Target, ribosomal RNA small subunit methyltransferase D from Alcanivoracaceae: MWRIWPSSVLVRRHHKSFRIRTVGTPVRRKSAVASRGPNRKGGATSKGQVRIIGGERRGHRLQFVDQGGDLRPSSDRMRETLFNWLQFELPGLRVLDLFAGSGVLGAEALSRGAQRAVLVEKKRERAADLKRQLLPLFDDRIEIHTADALQWAGQSALQFDLVFVDPPYDLGLAEPACAALEERGLLAAQAWIYVESRRHAEEPVVPSNWQLHREKSGGDIRARLFRREEI

Starting nanobody, numbered sequentially along its chain: QVQLVETGGGLVQPGGSLKLSCAASGSISDFFFFGWYRQAPGKQRELVATMTESYPGVSEDSVKGRFTISRDNAKNTVYLQMNSLKPEDTAVYYCNAWIRRGNLQSYWGQGTQVTVSS

Folding the sequences together gives this model.
Amino acid sequence: MWRIWPSSVLVRRHHKSFRIRTVGTPVRRKSAVASRGPNRKGGATSKGQVRIIGGERRGHRLQFVDQGGDLRPSSDRMRETLFNWLQFELPGLRVLDLFAGSGVLGAEALSRGAQRAVLVEKKRERAADLKRQLLPLFDDRIEIHTADALQWAGQSALQFDLVFVDPPYDLGLAEPACAALEERGLLAAQAWIYVESRRHAEEPVVPSNWQLHREKSGGDIRARLFRREEI
Amino acid sequence: QVQLVETGGGLVQPGGSLKLSCAASGSISDFFFFGWYRQAPGKQRELVATMTESYPGVSEDSVKGRFTISRDNAKNTVYLQMNSLKPEDTAVYYCNAWIRRGNLQSYWGQGTQVTVSS
Repeated sequence: MWRIWPSSVLVRRHHKSFRIRTVGTPVRRKSAVASRGPNRKGGATSKGQVRIIGGERRGHRLQFVDQGGDLRPSSDRMRETLFNWLQFELPGLRVLDLFAGSGVLGAEALSRGAQRAVLVEKKRERAADLKRQLLPLFDDRIEIHTADALQWAGQSALQFDLVFVDPPYDLGLAEPACAALEERGLLAAQAWIYVESRRHAEEPVVPSNWQLHREKSGGDIRARLFRREEI
Repeated sequence: QVQLVETGGGLVQPGGSLKLSCAASGSISDFFFFGWYRQAPGKQRELVATMTESYPGVSEDSVKGRFTISRDNAKNTVYLQMNSLKPEDTAVYYCNAWIRRGNLQSYWGQGTQVTVSS
């Protein structure tokens, strides 16, 4: 008995239509769209910005401090690709950003119509920055937890329709996180799971009931979107 | 029942080395995640090194190049080799393991004190 996704052709057409997103962004794409203005030079060298690409908060910039290079937001292009893949599914979903970092994945999901998002961030100062920046934007639609991702997943009783698994690559955390999500019951019957990893490293193993739905590589990054199959 | 016991802590001069051990009462080949954590006074417990069955041991950036996680399945023991120790490495060090024994379960040791003082 086979479970069938809706046709993948529709998703590709939506993916292609997003190339029009470049209207008014050529200056933005010079990597310093937000940071080329007069305010770029004033911050510490470890400071960075990332912007919300679409939805009700489109154009809003999130600030973050990158201490020693351990914080690496997905590129605008990769985020646009991911949210193109999800554009018809995302409204109304309960979202988990398990390794929140800059918070941009959870924030983008909320901006594009997610019902609620839970963001988990291990560093107290980073979580405080997330609260300061994101609570005014999303109010009671967002929860931010200062916690270790694996321990939080092991203790949570919540269920999610979409989970972002974007850990620091060099700690081997993706496989344990995916196992915990499945085995601790955090995933709805047909949840979406996004897993980001290094392009040229051994790919994190995921539960066998997760069907690969989309994948893309760019730079040093490999992005995989899975659909959970209940069986 | 799995028990984890840390040993090997102690007082060491800056630049010195220590090797921590985490002995398990069950086979460590059953774990799917192992982590060394540390907690300095007044600070959050933080992860310093990880190992999985399929992923080789790696260390957090703050200790990369100085700390190395390894295991010896014959001795049911996981190690943390700590080199070039600094005063900021002073903390209680804990081992954590996630093991499939029917249910997926997380276990912690009681910790071992590491003190680096000049």

The site is largely helical. On the target, Leu150, Leu173, Pro176 and Ala179 offer nonpolar surface to the nanobody's Phe32, Phe33, Leu47 and Trp98. CDR2 lies against the target's Asp170–Gly172 loop and Glu175, while CDR3 reaches its Glu183 and Arg184. All structures and outcomes here are computed from modelled interfaces, not measured.

## Candidate 1: CDR1 and CDR3

F32L, F33I and L104P together give a large predicted loss. In the parent, here the starting design, the phenylalanines cover target Leu150, Pro176 and Ala179, and the Leu104 backbone hydrogen-bonds to target Arg184. The mutations remove aromatic surface and constrain the CDR3 backbone, but the candidate has no reliable pose, and none can be blamed individually.

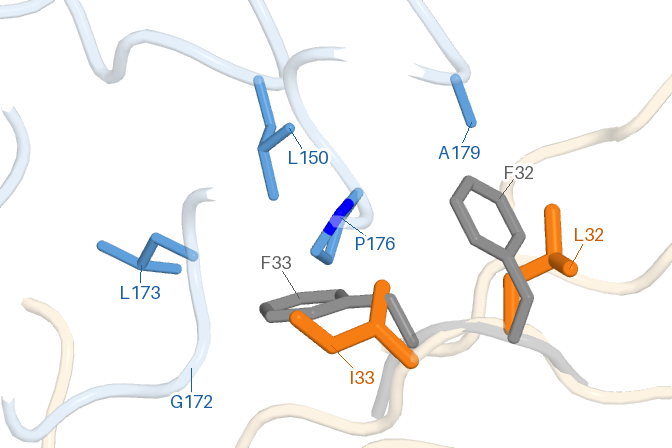
F32L and F33I, overlaid on the parent's pose near target Leu150, Pro176 and Ala179, with old side chains gray, new ones orange and target residues blue. The close-ups each come from a single predicted structure, whose polar contacts are dashed; the discussion ignores those that don't recur across predictions.

## Candidate 2: CDR2 and CDR3

With S54R, Y55L and S106N, the nanobody is expected to be a much stronger binder. Ser54 hydrogen-bonds to target Glu175, whereas the longer, positive Arg54 forms salt bridges with Glu175 and Glu202 and lies against Val205. Leu55 gives up the tyrosine's packing on target Leu171 and Gly172. Asn106 adds a hydrogen bond to target Gln151, and as the pose shifts, framework Tyr37 engages target Asp148. The new polar contacts plausibly explain the gain, though the mutations are not separated. This candidate becomes the parent.

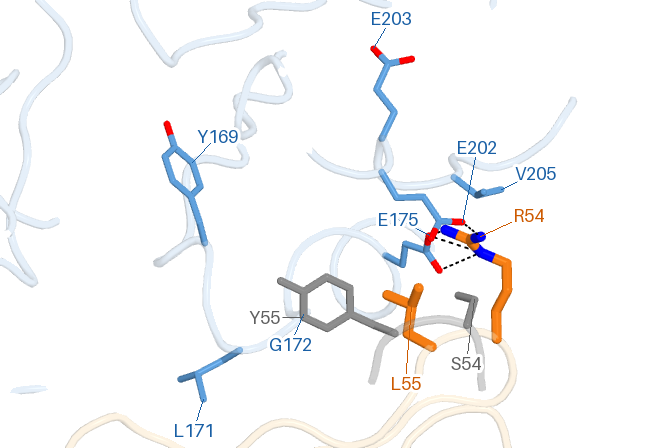
S54R and Y55L with target Leu171, Gly172, Glu175, Glu202 and Val205.

## Candidate 3: positions 59, 96 and 106

The combination of S59G, N96K and N106R ranks far worse. The parent's Ser59 only grazes target Leu171, but both asparagines hydrogen-bond to target Gln151. Long, positive side chains may fit poorly around that neutral amide, although no dependable pose emerges to test this.

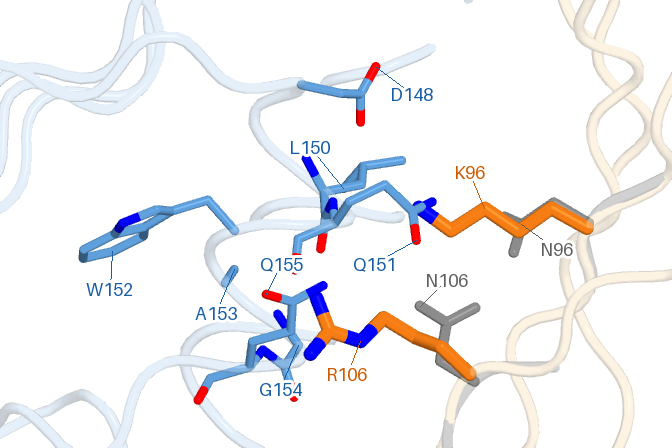
N106R and N96K, overlaid on the parent's pose near target Asp148 and Gln151.

## Candidate 4: positions 33, 100 and 104

F33I, R100K and L104Y come out far behind in the prediction. The parent's Phe33 spans target Leu150, Leu173 and Pro176, while Arg100 and Leu104 meet target Glu183. Lysine keeps the charge and isoleucine stays nonpolar, yet the model cannot place the candidate with confidence, leaving the cause open.

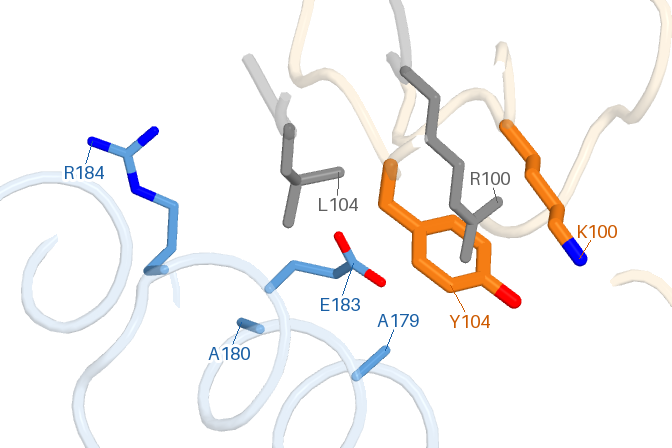
L104Y and R100K near target Ala180, Glu183 and Arg184.

## Candidate 5: position 98

W98I is predicted to be very harmful. In CDR3, the broad ring of Trp98 covers target Leu150, Gly154, Ala180 and Arg184. Isoleucine merely brushes Leu150, and the pose moves. Target glycine and alanine leave room that a large, flat side chain can fill, so nonpolar character alone appears insufficient.

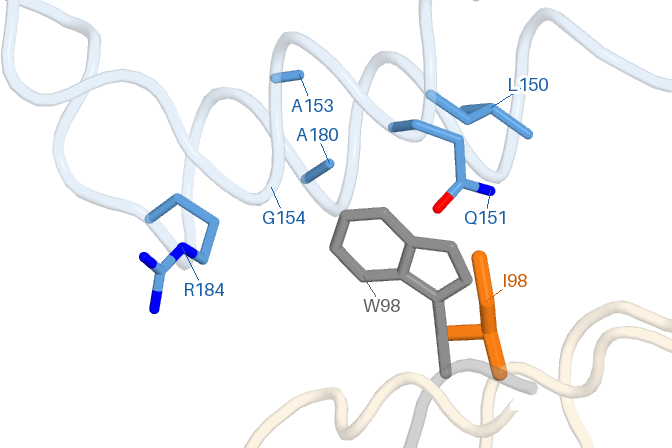
W98I with target Leu150, Gly154, Ala180 and Arg184.

## Candidate 6: position 100

R100Y ranks worse. Tyrosine still rests against target Glu183, but arginine's salt bridge is gone and the pose shifts. Neutral packing seems a poor substitute for charge pairing at this carboxylate.

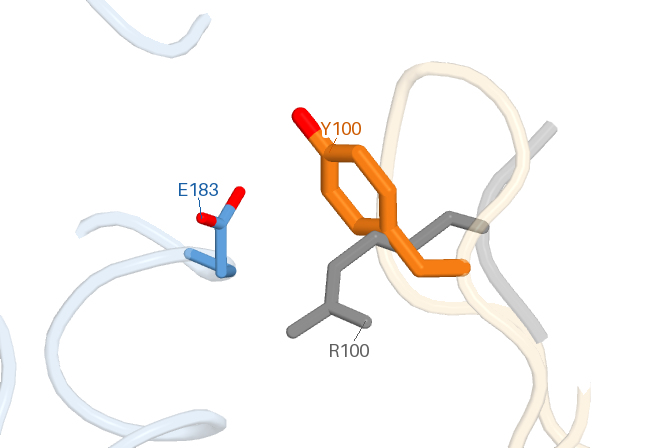
R100Y beside target Glu183.

## Candidate 7: all three CDRs

A large predicted loss follows F33V, R54Q and W98F. Valine and phenylalanine shrink the side chains that flank target Leu150, and glutamine removes the charge facing target Glu175 and Glu202. Any of these could matter, and there is no trustworthy pose to distinguish them.

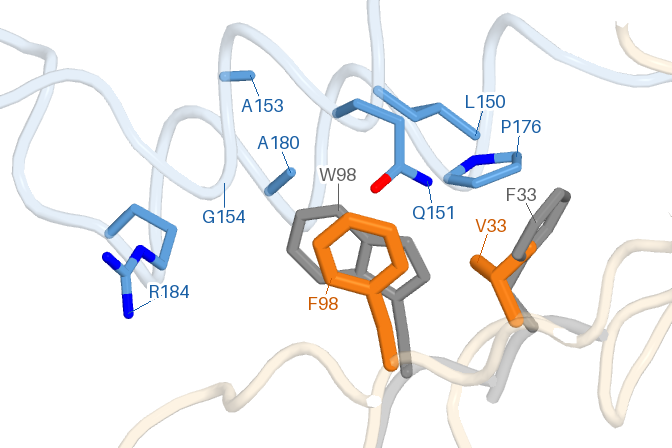
W98F and F33V near target Leu150, Gly154, Pro176 and Ala180.

## Candidate 8: position 54

R54K is expected to make a weaker binder. Lysine keeps the salt bridge to target Glu175 but loses Glu202 and Val205. The pose shifts, and framework Gln44 leaves target Arg124. Arginine's wider guanidinium group probably spans the glutamates better than lysine's compact amine.

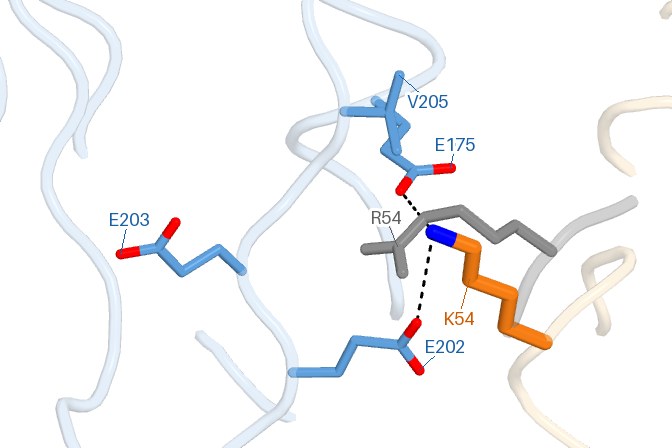
R54K with target Glu175, Glu202 and Val205.

## Candidate 9: position 58

V58A comes out ahead in the prediction. In CDR2, alanine packs against target Leu171 just as valine does, while framework Glu60 loses its contact with that leucine. The contacts do not explain the gain. The mutation is carried into the new parent.

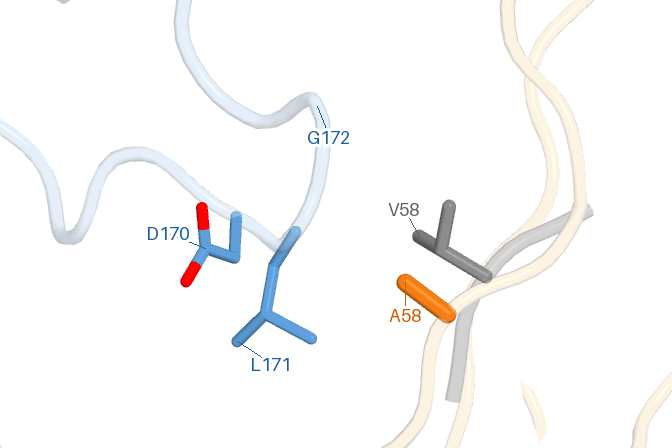
V58A beside target Asp170, Leu171 and Gly172.

## Candidate 10: positions 54, 55 and 104

Together, R54K, L55Y and L104P rank far worse. Lys54 loses the salt bridge to target Glu202, and Tyr55 settles against target Gly172. Pro104, which has no backbone NH, loses the packing and backbone hydrogen bond that leucine makes with target Glu183 in this parent. In the shifted pose, the nanobody's Trp98 leaves target Leu150. R54K is already unfavorable alone, but the other mutations may add to the loss.

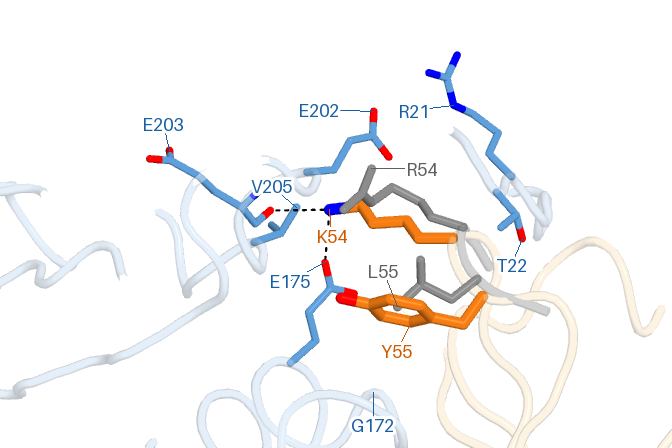
R54K and L55Y near target Gly172, Glu175 and Glu202, with the parent overlaid on the new pose.

## Candidate 11: position 103

N103K is predicted to be harmless, ranking about level with the parent. Asn103 in CDR3 only skims target Glu183, and lysine finds no stable partner. A positive charge near an acid evidently need not pair with it. The parent keeps Asn103.

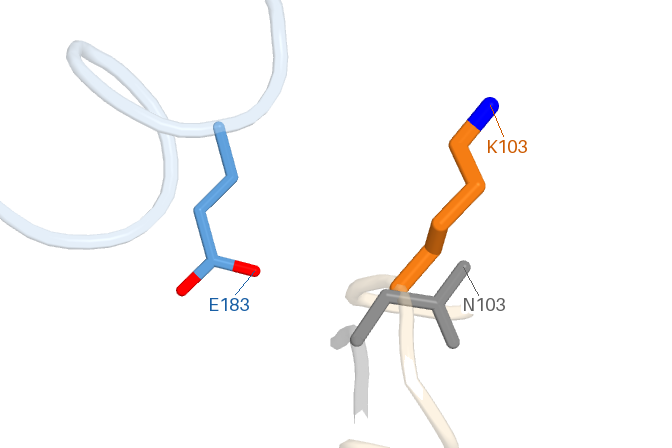
N103K near target Glu183.

## Candidate 12: CDR1 and CDR2

F32Y, F33D and R54K are expected to give a much weaker binder. Aspartate puts a charge where Phe33 meets nonpolar target Leu150, Leu173 and Pro176, which is probably costly. However, Tyr32 also adds a hydroxyl, Lys54 is unfavorable alone, and no credible pose is found.

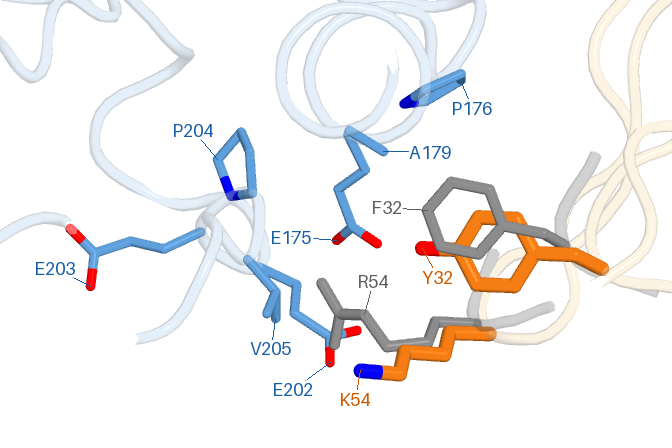
R54K and F32Y, overlaid on the parent's pose near target Glu175, Pro176 and Glu202.

## Candidate 13: position 55

L55Y makes essentially no difference to the prediction. Leucine has only glancing contact with the target, whereas the restored tyrosine packs along Asp170, Leu171 and Gly172 and hydrogen-bonds to the Asp170 backbone. These extra contacts bring no advantage, which suggests that candidate 2 owes its gain mainly to its other mutations. Leu55 stays.

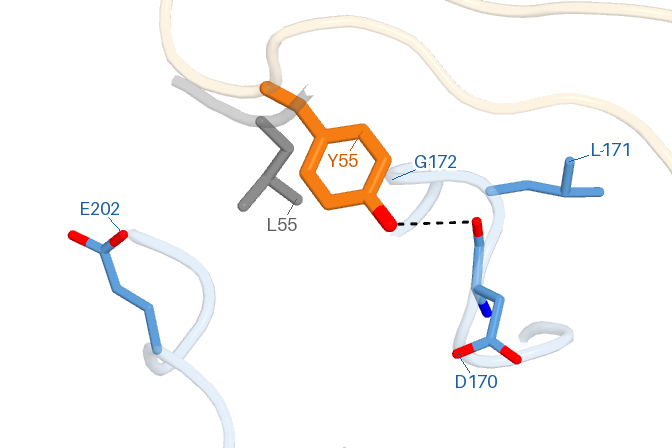
L55Y with target Asp170, Leu171, Gly172 and Glu202.

## Candidate 14: position 32

F32I gives a predicted gain. Phenylalanine touches target Glu175, Pro176 and Ala179, while isoleucine keeps only Pro176. Elsewhere, Trp98 gains packing on target Arg184, and framework Gln44 and Trp108 gain hydrogen bonds to the target's Lys122 backbone and Gln151, respectively, though Leu104 loses its bond to target Glu183. The smaller side chain may let the rest of the interface settle better. This candidate becomes the parent.

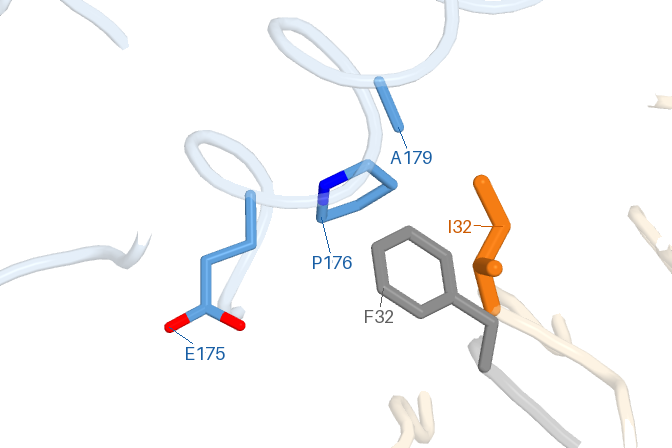
F32I with target Glu175, Pro176 and Ala179.

## Candidate 15: positions 54, 96 and 98

R54N, N96W and W98M fall far behind in the prediction. Asn54 offers only a hydrogen bond to target Glu175 in place of the salt bridges. Trp96 packs against target Leu150 and Gln151, but neither it nor Asn106 hydrogen-bonds to Gln151. Met98 keeps target Leu150 and reaches Pro176 but abandons Gly154, Ala180 and Arg184. The new packing apparently cannot offset these combined losses.

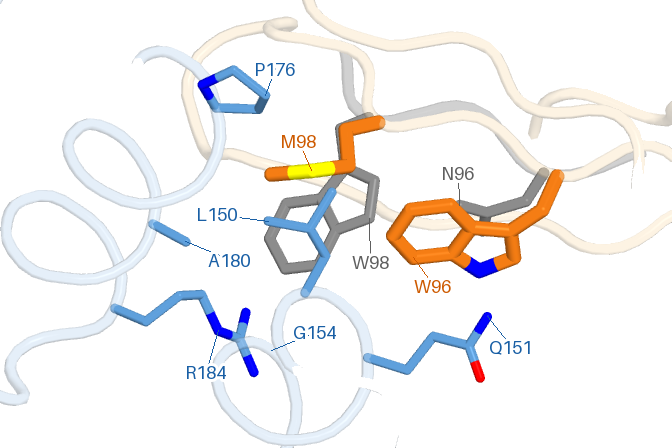
W98M and N96W with target Leu150, Gln151, Gly154 and Arg184.

## What the predictions favor

The best design is candidate 14, which carries F32I, S54R, Y55L, V58A and S106N. It ranks far above the start and has a confidently modelled interface.

Final sequence: QVQLVETGGGLVQPGGSLKLSCAASGSISDFIFFGWYRQAPGKQRELVATMTERLPGASEDSVKGRFTISRDNAKNTVYLQMNSLKPEDTAVYYCNAWIRRGNLQNYWGQGTQVTVSS

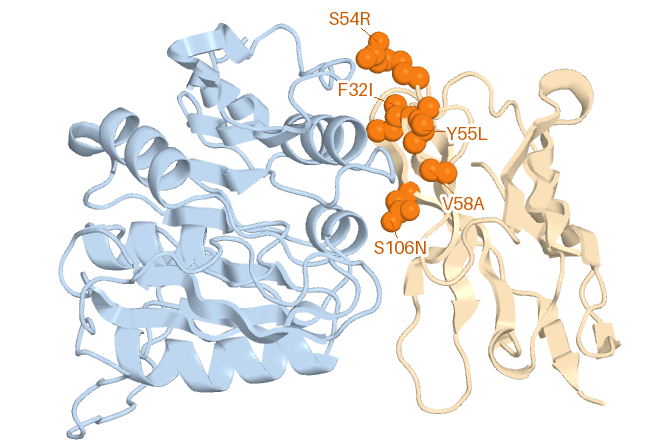
The final complex, with the target pale blue, the nanobody pale orange and the side chains that differ from the start as orange spheres.

Single mutations give the firmest guidance. The predictions favor a broad tryptophan at nanobody position 98 over target Leu150 and Gly154, arginine at 54 between target Glu175 and Glu202, and arginine at 100 against target Glu183. They prefer smaller nonpolar side chains at 32 and 58, isoleucine and alanine respectively, and tolerate the substitutions tried at 55 and 103.

Combined mutations suggest, less firmly, keeping Phe33 on the target's nonpolar patch, Leu104 beside its Glu183 and Arg184, and Asn96 and Asn106 as hydrogen-bond partners for its Gln151. The changes to avoid are shrinking Trp98, replacing Arg54 even with lysine, neutralizing position 100 and, more tentatively, replacing Phe33 or placing proline at 104.